The target was a bacterial protein-tyrosine-phosphatase with the sequence: MGKDLVGDCRVVDIHCHLLPDMDDGARSWEESLKMARIASESGINTVVATPHWIQGTVWEPNPDVVRKKVSELNELLCKNCIPLSVFPGMEIGISENVVELVSSGRVLTLAEGRYVLVEVPFFSLPVGIEEVVYRLVDRGFFPILAHPERSRDIQKNPKRICDLVDNGALIQITAGSLCGCFGGKAKKCALELIELDAVHIVASDAHSSDKRPPLLSKAMDIVKRIKGIEYTNRLLLNASRCLG

The starting binder was a 126-residue nanobody (VHH) with the sequence: QVQLVESGGGPVEAGGSLRLSCAASGRIDNSYFMAWFRQAPGKEREFLSVLYWSGGLTSIADSVKGRFTMSRDPAKITVYLQMNGLKPEDTAVYYCAARSLYKRDSDGDIDDNLDWGQGTQVTVSS

Co-folded model of the target and the binder:
Amino acid sequence: MGKDLVGDCRVVDIHCHLLPDMDDGARSWEESLKMARIASESGINTVVATPHWIQGTVWEPNPDVVRKKVSELNELLCKNCIPLSVFPGMEIGISENVVELVSSGRVLTLAEGRYVLVEVPFFSLPVGIEEVVYRLVDRGFFPILAHPERSRDIQKNPKRICDLVDNGALIQITAGSLCGCFGGKAKKCALELIELDAVHIVASDAHSSDKRPPLLSKAMDIVKRIKGIEYTNRLLLNASRCLG
Amino acid sequence: QVQLVESGGGPVEAGGSLRLSCAASGRIDNSYFMAWFRQAPGKEREFLSVLYWSGGLTSIADSVKGRFTMSRDPAKITVYLQMNGLKPEDTAVYYCAARSLYKRDSDGDIDDNLDWGQGTQVTVSS
């Protein structure tokens, strides 16, 4: 019985750059396997692979390439007796046309469902982000805004996220932020977002086996100490719902 | 490596308008964002506006919303800051800055990791 985090809940990491040679994440299959083993040994049983997709850059992977690499990784995990399942997805850079990109199949949703992981820029929230959120919701998608606690604008005024949540956005904070790995401003902001009841998911946003490993347990222990087991189980349930 | 050249600064009377330009050269593509800042004497550098080349999205600081507008030339790698209704407190050195979205491994203050231009002086007389 894998009770490394919080009871018997399924532990899903919806945000992980573990596919090799796609972006600034894993650089090789060997690193992908090390990341998968770290995740599994820490109690994660499912990961959504979310390479960057940023319009107009060299990080514009074909969905079929992502699906193929996920399939290959799952075969390797089976062969190496790592009890982890991996689903395809993307971390999609925000743009005016995200709705069209998702609807046309140019980008992937999480686990090919209705949840869309959208990265807002670290520097500043763009004008019109509320309209992007609204349009995604209107088309039947569930937009997840990735790591707003690392955004300069949100760090300066965390309450700005509440308007986006009211418009239907879900908020994913990075486990490392709660642990202080991205500095004091990101940690303070992550805690403030929790206090505002604005956080729906904690994910690793892992990029490597050493500096940014796929770990959730320390962050979830912090949340449990601050908000208790019921709140922590809700975060886990929200993440598992992204699978369909 | 990106080289940034600002232009269009100078003296202007209160209530007047100026348009600043920032031309980028070197290896630049849709991975970049470009931003305007200003720094008045004895004050900290202040963010004004940003344009994300990917997707064309912009943002503007509350302090200048309604008076300043950022835009780009789609045919060149040039951004503009249109400044209307200028006030004496707008007197500052105005800086253009840029950074590639690919540079994502910095955990520090993002402002400290930008590529900066030399700046252009704007002086608003009363």

The site consisted mostly of target loops. In the starting complex, the target's Phe123 lay among binder Phe33, Phe37, Phe47, Val50 and Ile110, while CDR2 ran alongside target Ser124 to Val127. CDR3 reached the target's Thr57 to Trp59 loop and formed salt bridges with target Glu119, Arg152 and Lys185. Residues are numbered sequentially along each chain, not by an antibody scheme.

All structures and binding outcomes described here were computed from models of the complex, not measured. Each candidate was made from, and compared with, the best design so far, termed the baseline.

## Candidate 1: R99L

The CDR3 substitution R99L improved predicted binding. Binder Arg99 had made no lasting contact with the target, whereas leucine rested against target Phe123. A nonpolar side chain probably suited this aromatic neighbor better than a long, charged one. In CDR1, binder Asn30 gained a backbone hydrogen bond with target Val58 and Ser31 came against the same residue, although binder Tyr102 lost contact with it. R99L entered the baseline.

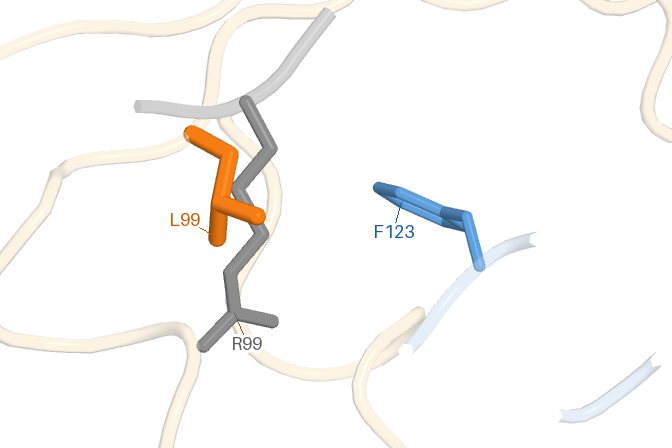
R99L beside target Phe123, with the old side chain in gray, the new one in orange and target residues in blue. Only one of the repeated predictions is pictured each time, with dashes for its possible hydrogen bonds; a bond that most other predictions lack is treated as absent in the text.

## Candidate 2: S31I and S59F

Together, S31I in CDR1 and S59F in CDR2 were predicted to be deleterious. Binder Ser31 had lain against target Val58, but isoleucine only grazed Thr57. Binder Ser59 had hydrogen-bonded to target Ser124 and the backbone of Leu125; phenylalanine, lacking a hydroxyl, merely leaned on Ser124. The backbone bond between binder Asn30 and target Val58 also disappeared. Either substitution could have caused the loss, and neither was kept.

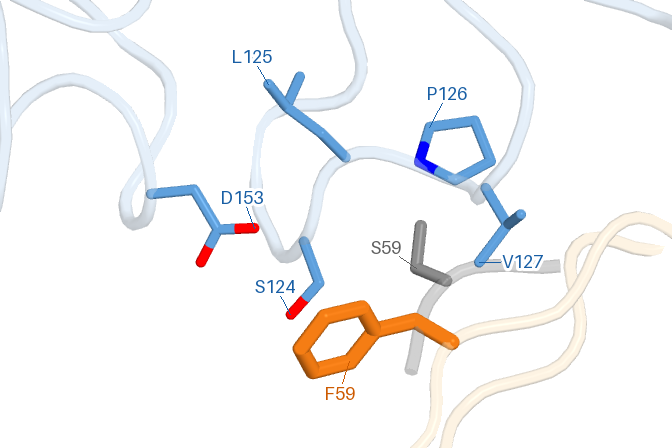
S59F with target Ser124, Leu125, Pro126, Val127 and Asp153.

## Candidate 3: D107M

Predicted binding was essentially unchanged by D107M in CDR3. Binder Asp107 had only brushed target Cys181 and Phe182, while methionine settled against both and against Arg212. Nearby, binder Asp105 gained a backbone hydrogen bond to target Arg212 but came close to the like-charged Glu119, which may have offset the closer fit. The baseline was retained.

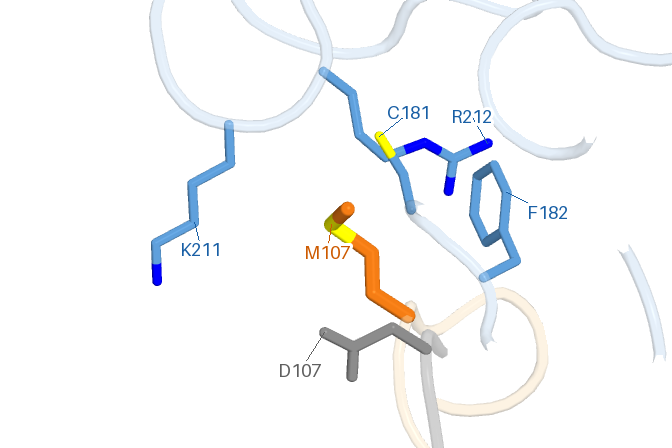
D107M with target Cys181, Phe182, Lys211 and Arg212.

## Candidate 4: Y52F and G56N

The CDR2 pair Y52F and G56N was predicted to be neutral. Binder Phe52 preserved the tyrosine's contact with target Pro121 and added Pro126, suggesting that the ring could serve here without its hydroxyl. Binder Asn56, like the glycine before it, made only a glancing contact with target Glu96. Neither substitution was carried forward.

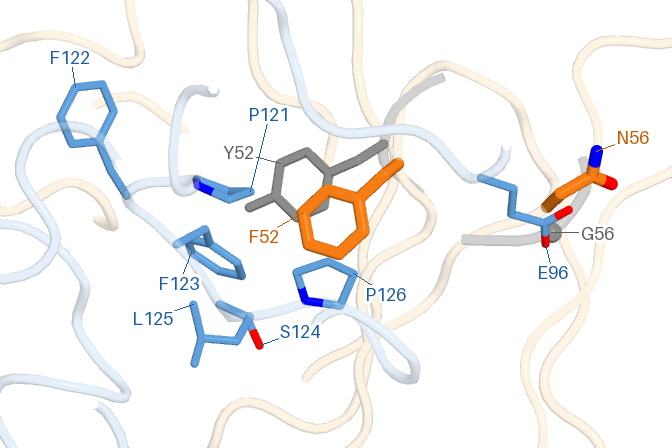
Y52F and G56N with target Glu96 and the segment from Pro121 to Pro126.

## Candidate 5: S54G and D107M

Combining S54G in CDR2 with D107M gave a predicted gain. Binder Met107 again lay against target Cys181, Phe182 and Arg212. Position 54 remained peripheral, with serine skimming target Gln55 and Ser95 and glycine skimming Gly56. Binder Tyr52, however, moved from target Pro121 to Ile54 and Thr57, and binder Asp62 formed a salt bridge with target Arg160, while binder Val50 lost contact with target Phe123.

Since D107M alone had been neutral, the gain appeared to require Gly54, either by itself or together with the methionine. The backbone freedom of glycine may have let CDR2 settle differently. Both substitutions joined the baseline.

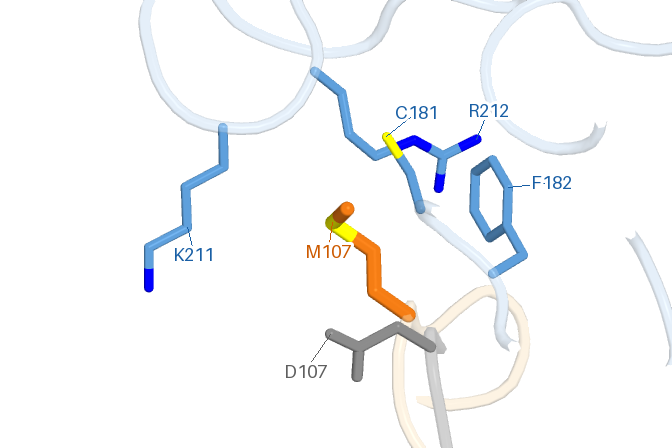
D107M shown against target Cys181, Phe182, Lys211 and Arg212.

## Candidate 6: G54N and D105V

G54N in CDR2 and D105V in CDR3 were together predicted to destabilize the complex severely. Binder Asp105 had formed salt bridges with target Arg150 and Arg212, despite lying near the acidic Asp24 and Asp205. Valine could not pair with either arginine and contacted only target Asp24. Binder Asn54 gained contacts with target Ile54 and Gln55 and a hydrogen bond to the Ile94 backbone, but the nanobody shifted on the target, and binder Asn30 and Ser31 lost their hold on target Val58. The missing charge was a plausible cause, though the two effects could not be separated. The baseline stood.

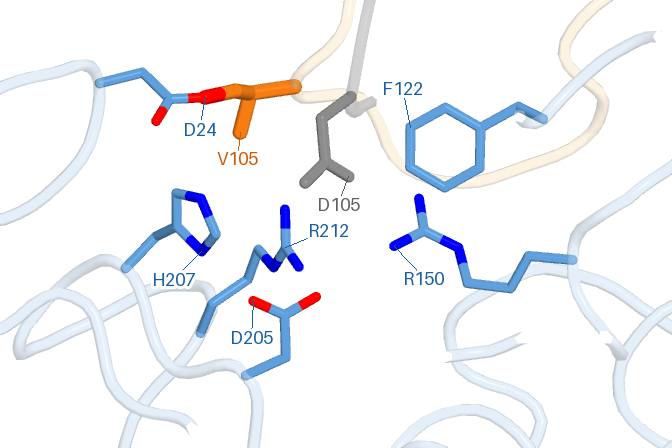
D105V with target Asp24, Phe122, Arg150, Asp205, His207 and Arg212.

## Candidate 7: F33I

F33I in CDR1 was predicted to be beneficial. Binder Phe33 had touched target Phe123, yet isoleucine made no persistent target contact, so the direct contacts did not explain the gain. Elsewhere, binder Leu99 gained contact with target Phe123, binder Leu57 reached target Pro121, and binder Asp105 hydrogen-bonded to target His207. Removing a bulky ring may have given neighboring residues room to fit more closely. F33I was carried forward.

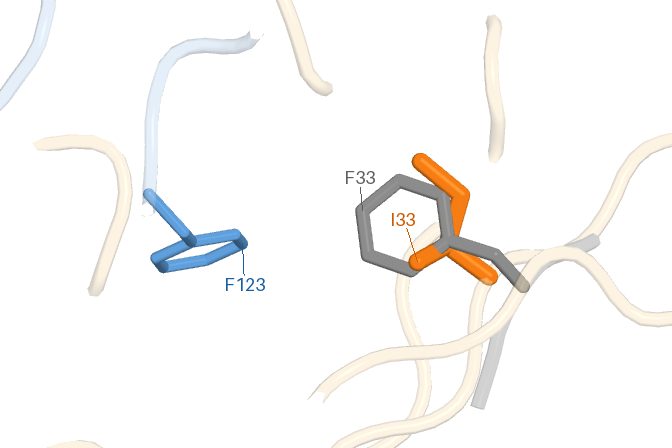
F33I beside target Phe123.

## Candidate 8: Y52R

The CDR2 substitution Y52R sharply reduced predicted binding. Binder Tyr52 had rested on target Ile54 and Thr57, whereas arginine made only marginal contact with these and Gln55. Binder Asn30 and Ser31 also came away from target Val58. Given that phenylalanine had been tolerated in an earlier pair, position 52 seemed to need an aromatic surface, which a flexible, charged chain could not supply. Tyr52 was retained.

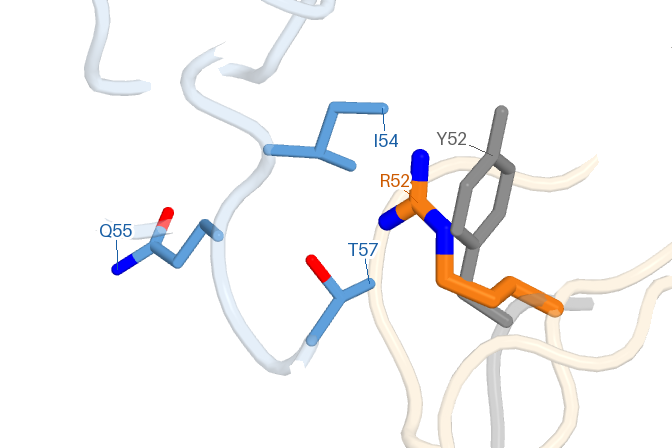
Y52R with target Ile54, Gln55 and Thr57.

## Candidate 9: D105Y

D105Y in CDR3 was predicted to be highly damaging. The tyrosine was far from isolated: it lay against target His52, Phe122, His147, His207 and Arg212 and hydrogen-bonded to Glu91, Glu119 and His147. However, the aspartate's salt bridges to target Arg150 and Arg212 were gone, as were the backbone bond from binder Ser106 to target Arg150 and the contact of binder Met107 with target Phe182. Together with the valine result, this suggested that the pocket favored a small, negatively charged group over more extensive neutral contact. Asp105 stayed in the baseline.

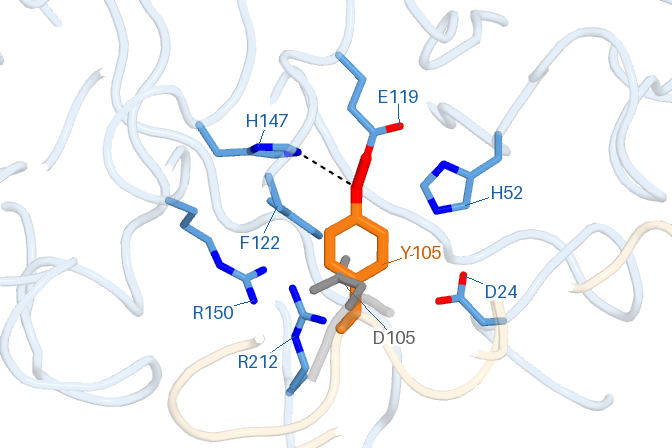
D105Y with target Asp24, His52, Glu119, Phe122, His147, Arg150 and Arg212.

## Candidate 10: N30S and M107L

A predicted loss followed N30S in CDR1 combined with M107L in CDR3. Binder Ser30 kept the backbone bond with target Val58 and the contact with Thr57, but no longer reached Gly56. Binder Leu107 covered target Cys181, Phe182 and Arg212, but missed Lys211, which the longer methionine had reached in this baseline. The bond from binder Ser106 to target Arg150 and the salt bridge from binder Asp109 to target Arg152 were also lost. Neither substitution could be singled out, and both were discarded.

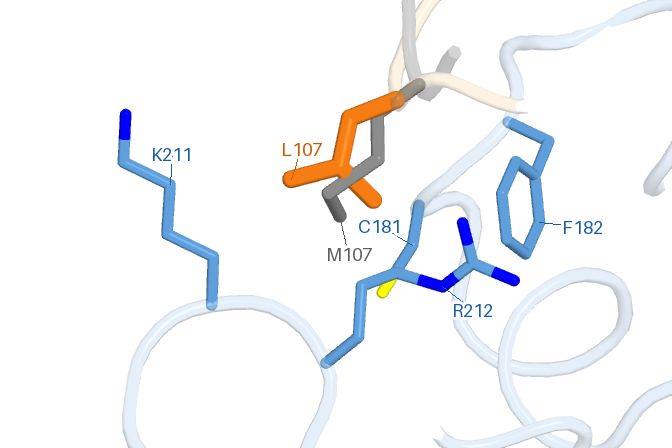
M107L with target Cys181, Phe182, Lys211 and Arg212.

## Candidate 11: S59M and D111L

S59M in CDR2 and D111L in CDR3 were predicted to be tolerated, with no clear gain. At binder position 59, a hydrogen bond to target Ser124 gave way to nonpolar contact with Pro121 and Pro126, both of which binder Leu57 relinquished. Binder Leu111 lay against target Arg152 where aspartate had formed a salt bridge. These exchanges may have roughly balanced, and they suggested that neither polar interaction was indispensable. The baseline did not change.

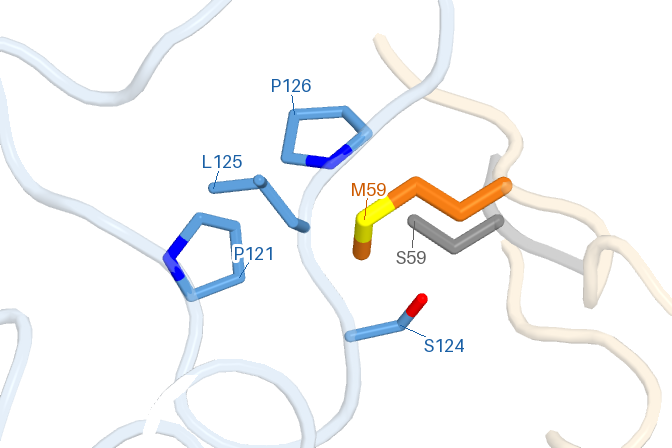
S59M with target Pro121, Ser124, Leu125 and Pro126.

## Candidate 12: L101F

Predicted binding was greatly reduced by L101F in CDR3. Both leucine and phenylalanine contacted target Thr57 and Trp59, so the immediate partners gave no explanation. The backbone bond between binder Asn30 and target Val58 was lost, however, along with the contacts of binder Met107 with target Lys211 and binder Asp109 with target Arg152. The larger, rigid ring may have disturbed the seating of both CDR1 and CDR3. Leu101 was kept.

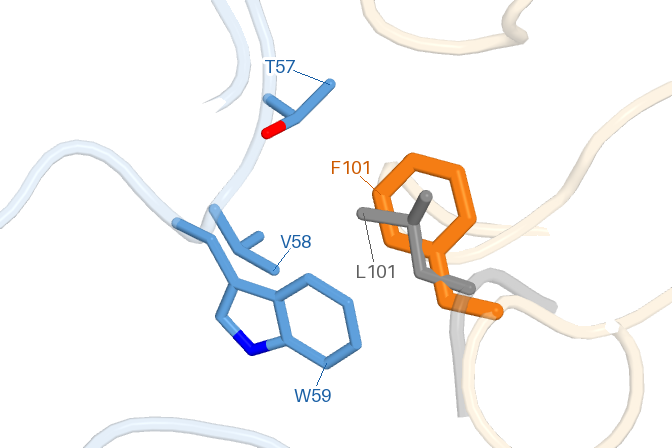
L101F with target Thr57, Val58 and Trp59.

## Candidate 13: G55Y and R104K

G55Y in CDR2 together with R104K in CDR3 produced a large predicted loss. Binder Lys104 preserved the arginine's salt bridge with target Glu119 and its contact with Phe122. Binder Tyr55 pressed against target Gln55 and Gly56, which glycine had only grazed, but binder Leu57 lost target Pro121 and Pro126, and binder Met107 lost target Lys211. The tyrosine may have distorted the CDR2 turn, although a cost from the shorter lysine could not be excluded. Neither was adopted.

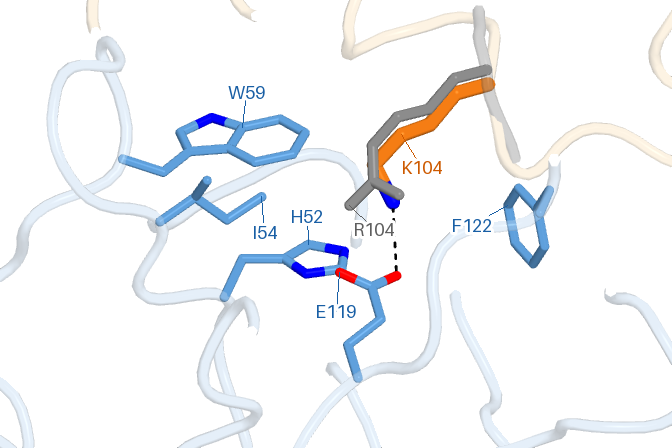
R104K with target His52, Ile54, Trp59, Glu119 and Phe122.

## Candidate 14: N30T

N30T in CDR1 was predicted to be neutral. Like serine earlier, threonine gave up target Gly56 while keeping the Thr57 contact and the backbone bond with Val58, an interaction that does not directly involve the side chain. This hinted that M107L had contributed to the loss in candidate 10, although serine was never tested alone. The baseline retained Asn30.

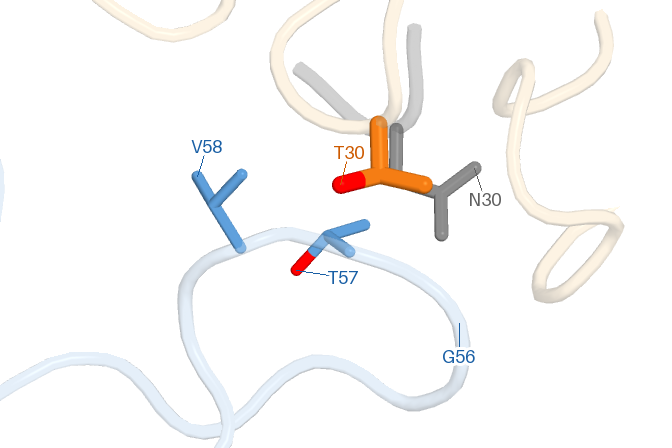
N30T with target Gly56, Thr57 and Val58.

## The final design and the preferences of the site

The best design overall was candidate 7, carrying F33I, S54G, R99L and D107M. Its predicted binding was greatly improved over that of the starting nanobody, and its interface was modeled with confidence.

Its sequence was: QVQLVESGGGPVEAGGSLRLSCAASGRIDNSYIMAWFRQAPGKEREFLSVLYWGGGLTSIADSVKGRFTMSRDPAKITVYLQMNGLKPEDTAVYYCAALSLYKRDSMGDIDDNLDWGQGTQVTVSS

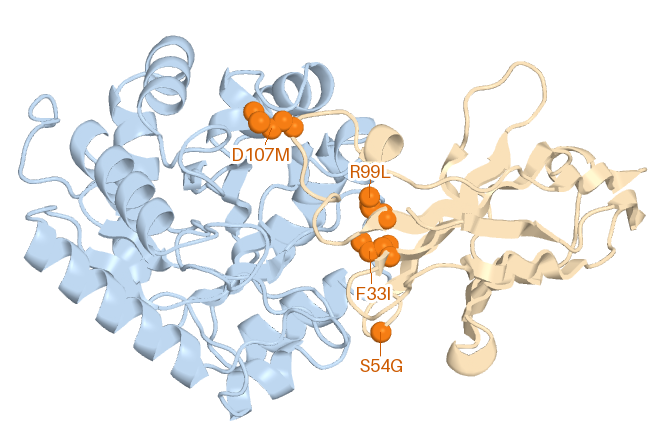
The final complex, with the target in pale blue, the binder in pale orange and the side chains that differ from the start as orange spheres.

The predictions favored a nonpolar but uncrowded surface around target Phe123, supplied by binder Phe37, Phe47, Leu99, Ile110 and Leu114, with isoleucine preferred to phenylalanine at position 33. They also favored aspartate at binder position 105, facing target Arg150 and Arg212. Beside it, binder Arg104 paired with target Glu119 and Met107 covered target Cys181 and Phe182, though the methionine brought no predicted gain alone.

Along the target's Ile54 to Trp59 loop, the preferred arrangement was an aromatic residue at binder position 52, leucine at 101 and a backbone hydrogen bond from position 30 to target Val58. Glycines at binder positions 54 and 55 were favored on the weaker evidence of paired substitutions, while positions 59 and 111 accepted methionine and leucine together. The predictions argued against removing the negative charge at 105, placing arginine at 52 or enlarging 101 to phenylalanine, even where the new side chain appeared well surrounded.